# Designing a minibinder against a Streptomyces cupin

A surface made mostly of loops is awkward to grip. This site, on a cupin from an unclassified Streptomyces, is rich in threonine and glycine, with few large hydrophobic side chains. A binder has to draw what it can from small nonpolar patches, hydroxyl groups and backbone while paying to displace their water.

Target sequence: MTQEPVSLARALASFSDRWSPRIVTAVNDYDVRIAKVEGEHVWHVHDHTDEFFLVVEGELHIGLREPAGERTVVLPAGSVFTVPRGTEHKPYAPVPTAILMFEPTGTLTVGDRPGEIPDHVDATTGHALDPTPQPDDTLGS

Starting design, a 66-residue helical minibinder: DRIDEFRRILRYIFRKIPNRDEAFEQAYRYFLNKLRILREYGTPEEIEELRREFFAFIERELRRRQ

Co-folded model of the target and the binder:
Amino acid sequence: MTQEPVSLARALASFSDRWSPRIVTAVNDYDVRIAKVEGEHVWHVHDHTDEFFLVVEGELHIGLREPAGERTVVLPAGSVFTVPRGTEHKPYAPVPTAILMFEPTGTLTVGDRPGEIPDHVDATTGHALDPTPQPDDTLGS
Amino acid sequence: DRIDEFRRILRYIFRKIPNRDEAFEQAYRYFLNKLRILREYGTPEEIEELRREFFAFIERELRRRQ
Repeated sequence: MTQEPVSLARALASFSDRWSPRIVTAVNDYDVRIAKVEGEHVWHVHDHTDEFFLVVEGELHIGLREPAGERTVVLPAGSVFTVPRGTEHKPYAPVPTAILMFEPTGTLTVGDRPGEIPDHVDATTGHALDPTPQPDDTLGS
Repeated sequence: DRIDEFRRILRYIFRKIPNRDEAFEQAYRYFLNKLRILREYGTPEEIEELRREFFAFIERELRRRQ
């Protein structure tokens, strides 16, 4: 199958769910995922993998529970950050925010030790993107 | 326990994802993710238990179809 570029803008326009990552592409055994986020996620941890964040639009805050105590990092658009494995963290977006994540295929959104899954949290391994409409019917000139 | 949690997440995937092929694909990716972790940090008994539970679950899901 021939790989085609994916427009992040068109991919982001294709869904409205919050905290519900879509898989854009794969690199080796990792997914490249995008998500729309606003408000608070949950404290979670990935015991065996780091979690990469890139902010496409908006602003992401990440609460971190480290041995020295809790702190919050603030990621404006264009920023990247990696949460080390074993670090409990909670993403929060004070405004509508679009993010890109890079993590192993099959990673749950709520981490490795989810316990009870809250009804408002999408605890899946990432969704496929819907097919993008073909633009050829807009070339009437 | 680990198997109860694994089974609960599998049921959640099939409940949450209406497209059947996508649900099976996500379940398989989740299983492989857990299997990779057990290969590094678990025991052979844990690996076999996870494999048995996954394929038993998939068999039950396939039988639910008319």

All structures and binding effects described here were predicted by computation, and none was measured experimentally. A script chose the edits, and each candidate was built on the best design so far and compared with it. Edited positions always belong to the binder.

## K16G and E22A

The starting design had no reliable placement on the target, so K16 in helix 1 and E22 in helix 2 had no known partners. With glycine and alanine there, the candidate ranked lower and was dropped. It too lacked a dependable pose. Glycine may have destabilized the helix, but the edits were not separated.

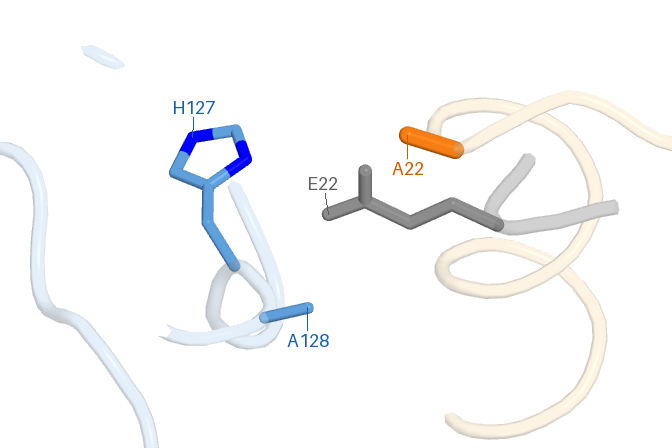
E22A near target H127 and A128, with the old side chain gray, the new one orange and target residues blue. Each close-up shows one of several predicted models, with close polar atoms joined by dashes; a bond that most other predictions lack is treated as absent in the text.

## Q26H

Q26 in helix 2, also without assignable contacts, became histidine. The ranking held level and glutamine stayed. Exchanging a flexible amide for a ring left the binder's placement uncertain.

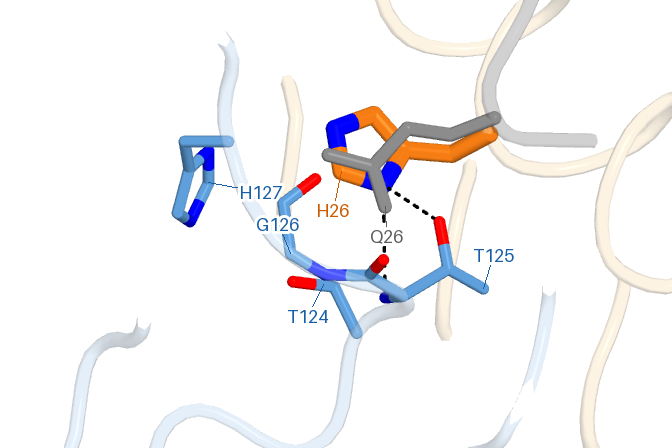
Q26H with target T124, T125, G126 and H127.

## Y30V

One turn further along, Y30, whose partners were equally unknown, was shortened to valine. This made no appreciable difference and was not kept. The small, branched side chain did not settle the pose.

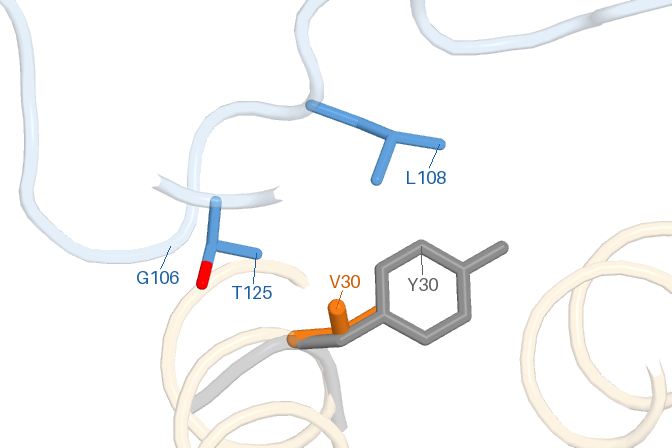
Y30V with target G106, L108 and T125.

## Y12W and Y30H

Two tyrosines without established contacts changed together, Y12 in helix 1 to tryptophan and Y30 to histidine. The pair ranked lower and was discarded. With the pose still unresolved, contacts offered no explanation.

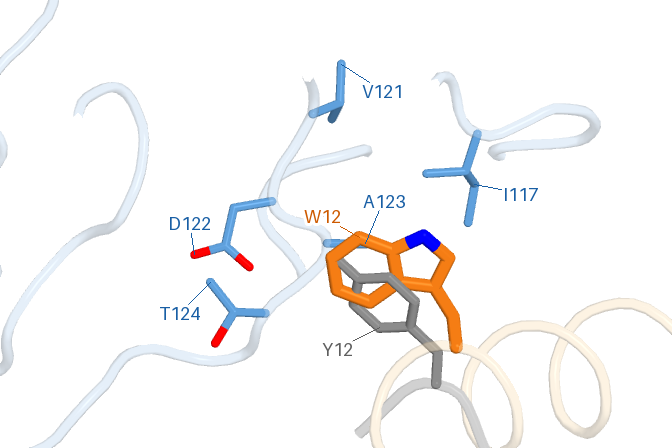
Y12W with target I117 and V121 through T124.

## Y30L and L32Y

In helix 2 of the still unplaced binder, Y30 became leucine and L32 became tyrosine. This candidate ranked higher and became the best design so far. It took up a defined pose, with L30 against target T125 and Y32 making no lasting target contact. Leucine may suit the threonine's methyl group, and it favors helices more than valine does. Y32 could have helped through the binder's own fold, so the credit could not be divided.

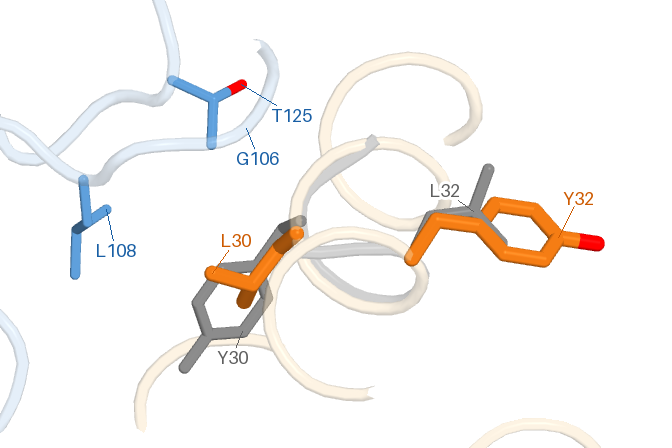
Y30L and L32Y, with target G106, L108 and T125.

## Q26M

In this pose, Q26 hydrogen-bonded to target T124 and T125 and to the backbone of T125 and G126. Methionine in its place ranked lower, so glutamine remained. M26 lay against target T124 and H127 without those bonds. An amide can both donate and accept hydrogen bonds, which probably suited this polar loop better than a thioether did.

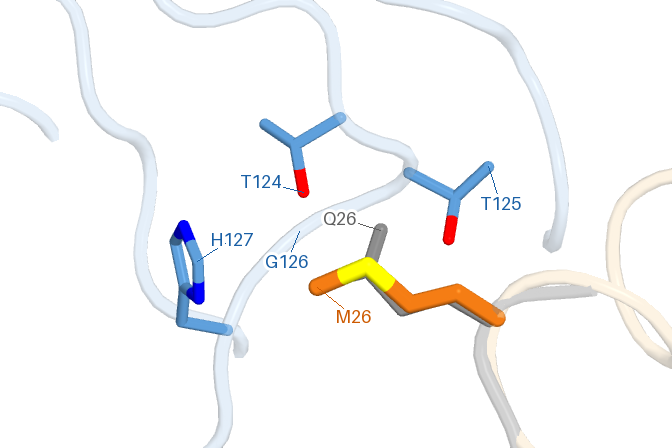
Q26M with target T124, T125, G126 and H127.

## Y41S

Y41, late in helix 2, rested against target H48 and was cut back to serine. The result ranked lower and was set aside. The pose became uncertain again, suggesting that the large ring helped anchor this end of the helix.

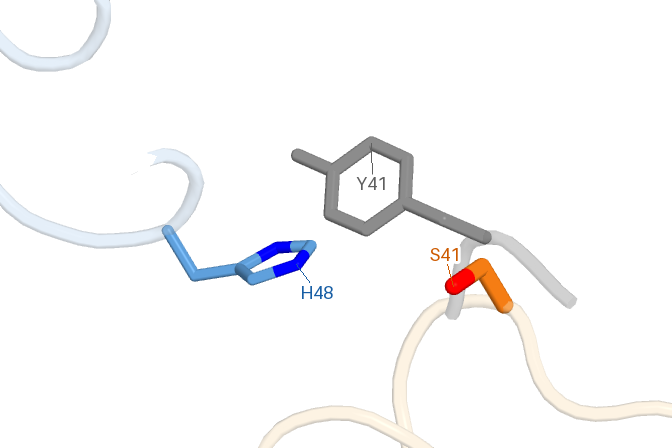
Y41S with target H48.

## R29K

R29 in helix 2 touched target T105 and hydrogen-bonded to T125 and the G126 backbone. Substituting lysine left the ranking essentially unchanged, and arginine stayed. K29 retained only the T105 contact, so the arginine's hydrogen bonds apparently brought little net benefit.

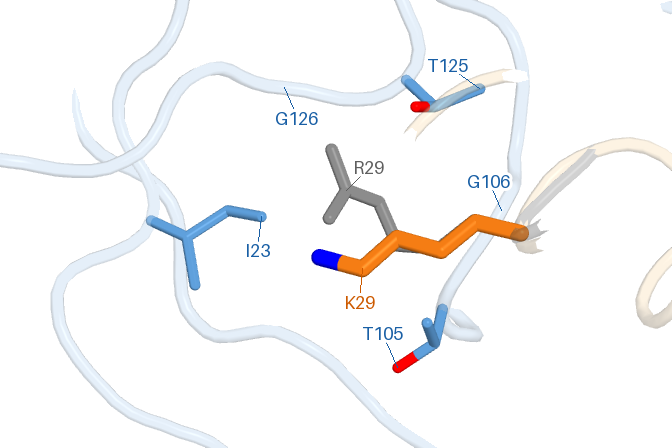
R29K with target I23, T105, G106, T125 and G126.

## Y12W and Y41H

Y12 lay against target I117 and A123 and hydrogen-bonded to the A123 backbone, while Y41 met target H48. Changing them to tryptophan and histidine gave a lower-ranking candidate, which was dropped. W12 touched target I117, D122 and A123 but lost the hydrogen bond, and H41 still reached H48. Either the missing hydroxyl at 12 or the smaller ring at 41 could have been responsible.

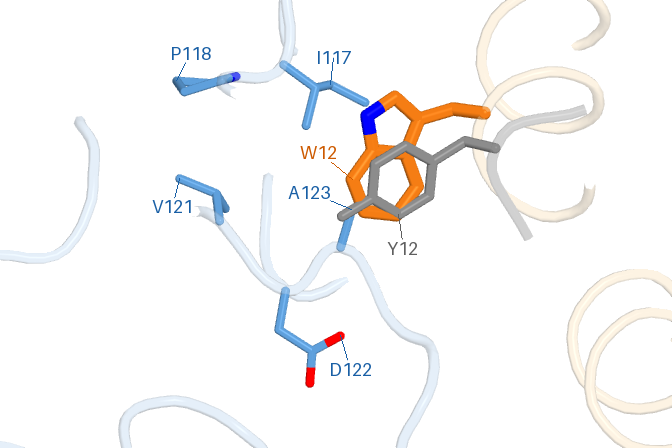
Y12W with target I117, P118, V121, D122 and A123.

## E5M and I9S

In helix 1, E5 grazed target R113 and P114, and I9 sat against L108 and P114. With methionine at 5 and serine at 9, the candidate ranked about level and was not adopted. M5 leaned on target R113, while S9 only brushed the isoleucine's partners. Binder R8 and Y12 gained contact with P114, and Y12 replaced R8 in bonding to the G115 backbone. This rearrangement may have offset the lost packing.

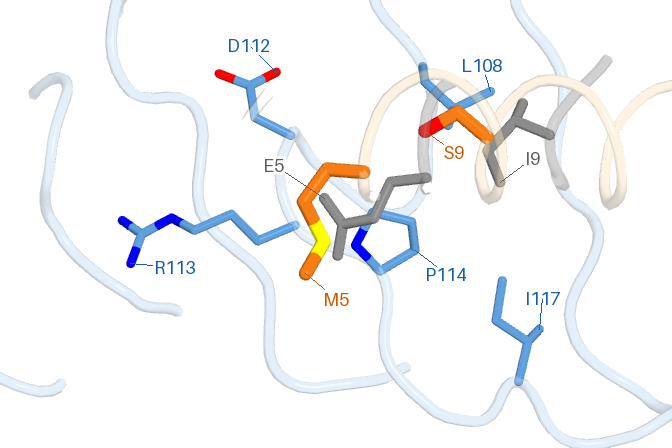
I9S and E5M with target L108, D112, R113, P114 and I117.

## E5L and R29I

Leucine replaced E5, with its faint contacts to target R113 and P114, and isoleucine replaced R29, the partner of T105, T125 and G126. The candidate ranked lower and went no further. L5 met target P114, and I29 met T105 and T125. New contacts elsewhere included a salt bridge from binder K34 to target D112, but Q26 lost its bond to T124 and I9 left P114. A branched side chain at 29 may have shifted the helix, though E5L could also have contributed.

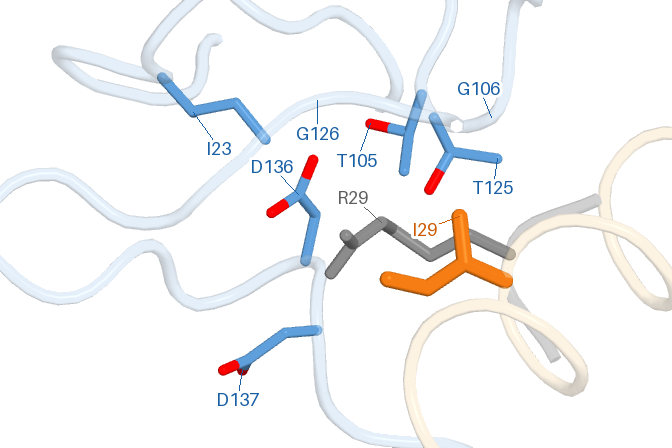
R29I with target I23, T105, G106, T125 and G126.

## R8K and N33S

R8 in helix 1 hydrogen-bonded to the backbone of target P114 and G115. N33 in helix 2 bonded to the T105 backbone and touched G106. Shortened to lysine and serine, they ranked lower, and neither edit was kept. K8 scarcely reached target G115, and S33 held only the G106 contact. Losing backbone bonds in both places was a plausible cause.

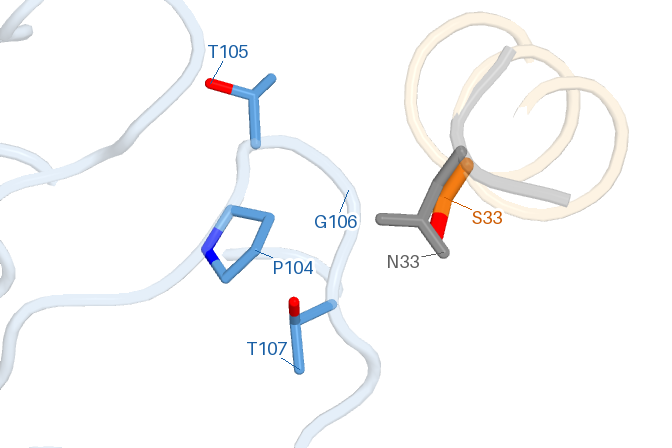
N33S with target P104, T105, G106 and T107.

## K16E and Y41N

K16, which had no persistent target contact, became glutamate, and Y41, the partner of target H48, became asparagine. This candidate ranked far lower and was discarded. As with Y41S, the pose became unreliable once position 41 had no ring. The charge reversal at 16 may have added to the cost, since the target loop carries several acidic residues.

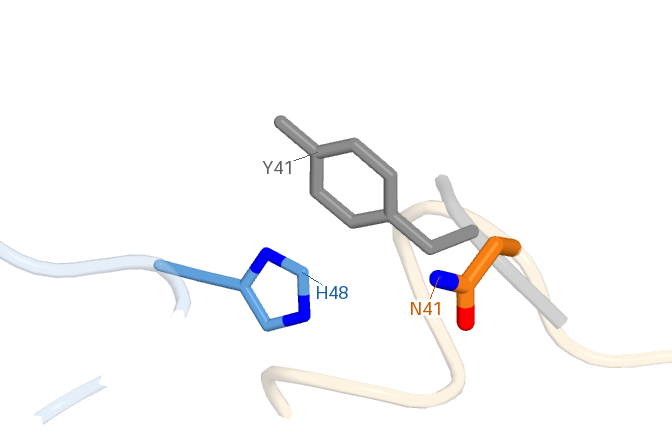
Y41N laid onto the earlier design's pose, with target H48.

## R29A

R29 was trimmed to alanine, removing the side chain that reached target T105, T125 and G126. The edit ranked higher, giving a new best design so far. A29 made only glancing contact with target T105, G106 and T125. Since lysine had brought no gain and isoleucine had been in a lower-ranking pair, the likeliest reading was that a small, helix-favoring residue let the loops sit more comfortably against the binder.

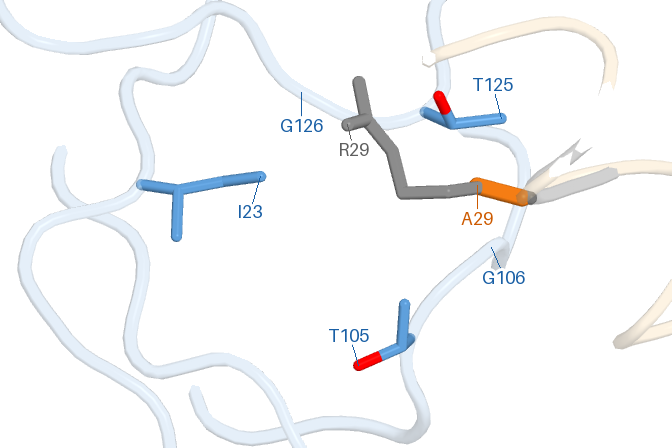
R29A with target I23, T105, G106, T125 and G126.

## I9H and N33Y

Histidine replaced I9, which touched target L108 and P114, and tyrosine replaced N33, which bonded to the T105 backbone and touched G106. Together they ranked far lower, and the candidate was dropped. H9 kept its neighbors and added a bond to the target A123 backbone, while Y33 spread over P104, G106 and T107. However, binder R8 lost its backbone bonds and Q26 lost its bond to T124. One or both rings may have displaced the binder.

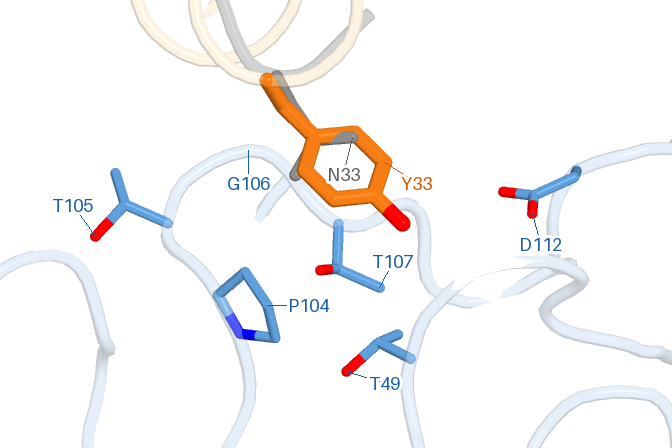
N33Y with target T49, P104 through T107, and D112.

## E25R and N33Y

E25 in helix 2, which had no stable target partner, became arginine. N33, beside target T105 and G106, again became tyrosine. This combination ranked higher, and both edits were carried forward. R25 hydrogen-bonded to the target G126 backbone and Y33 covered P104, G106 and T107, although binder E22 lost a bond to H127.

Arginine can donate to a backbone carbonyl, as glutamate cannot, and a flat ring can lie close over proline and glycine. Neither edit was tested alone, but because Y33 made the same contacts in the previous candidate, I9H became the likelier cause of that drop.

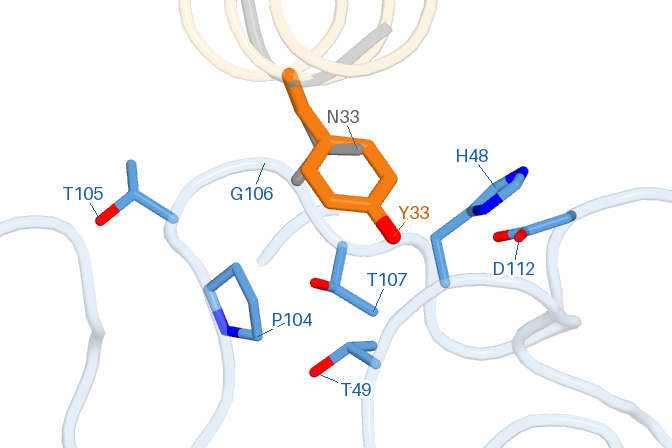
N33Y with target H48, T49, P104 through T107, and D112.

## I9M and K34R

I9, now touching only target L108, became methionine, and K34 in helix 2, just within reach of target D112, became arginine. The candidate ranked lower and was not retained. M9 reached target L108, P114, I117 and A123, while R34 found no steady partner. Binder Q26 again lost its bond to T124. As with histidine, a longer side chain at 9 may have disturbed the fit despite touching more of the target.

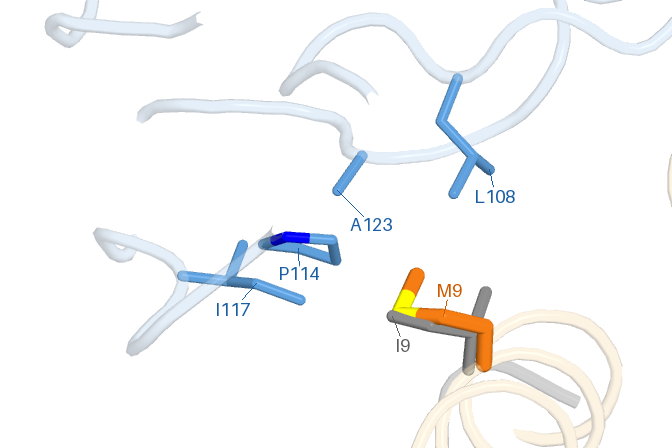
I9M with target L108, P114, I117 and A123.

## E5M

E5, by now resting against target P114, was changed to methionine alone. The ranking stayed about where it was, so glutamate remained. M5 touched target R113 and P114, and binder R36 gained contact with D29. Extra nonpolar contact at this edge seemed to matter little.

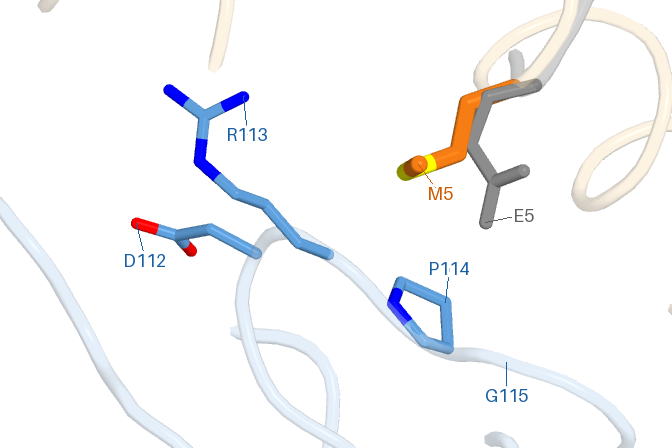
E5M with target D112, R113, P114 and G115.

## The final design

The best design overall carried E25R, R29A, Y30L, L32Y and N33Y. It ranked far higher than the start and had a confidently predicted interface.

Final sequence: DRIDEFRRILRYIFRKIPNRDEAFRQAYALFYYKLRILREYGTPEEIEELRREFFAFIERELRRRQ

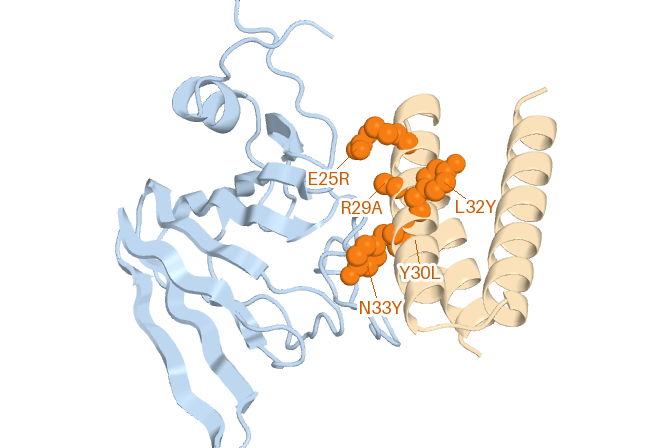
The whole final complex, with the target pale blue, the binder pale orange and side chains that differ from the start as orange spheres.

## What this target wants

The predictions favored an interface carried mainly by binder helix 2. Q26 supplied an amide to bond with the target's T124–H127 loop, flanked by R25 at the G126 backbone and E22 at H127 and A128. Position 29 did best as a small alanine, and leucine at 30 met target T125. Tyrosines at 33 and 41 lay against target P104, G106 and T107 and against H48, respectively. Binder I37 also touched H48 and R36 formed a salt bridge with target D29, though neither was varied.

In helix 1, the favored arrangement had R8 bonding to the target G115 backbone, I9 against L108, and Y12 combining ring contact at I117 and A123 with backbone hydrogen bonds. Position 5 tolerated methionine.

The predictions argued against methionine at 26 and against losing the ring at 41. On the weaker evidence of paired edits, they also disfavored histidine or methionine at 9, tryptophan at 12 and isoleucine at 29. Added contacts were a poor guide to predicted binding, as several candidates that gained them lost the bond from binder Q26 to target T124 and ranked lower.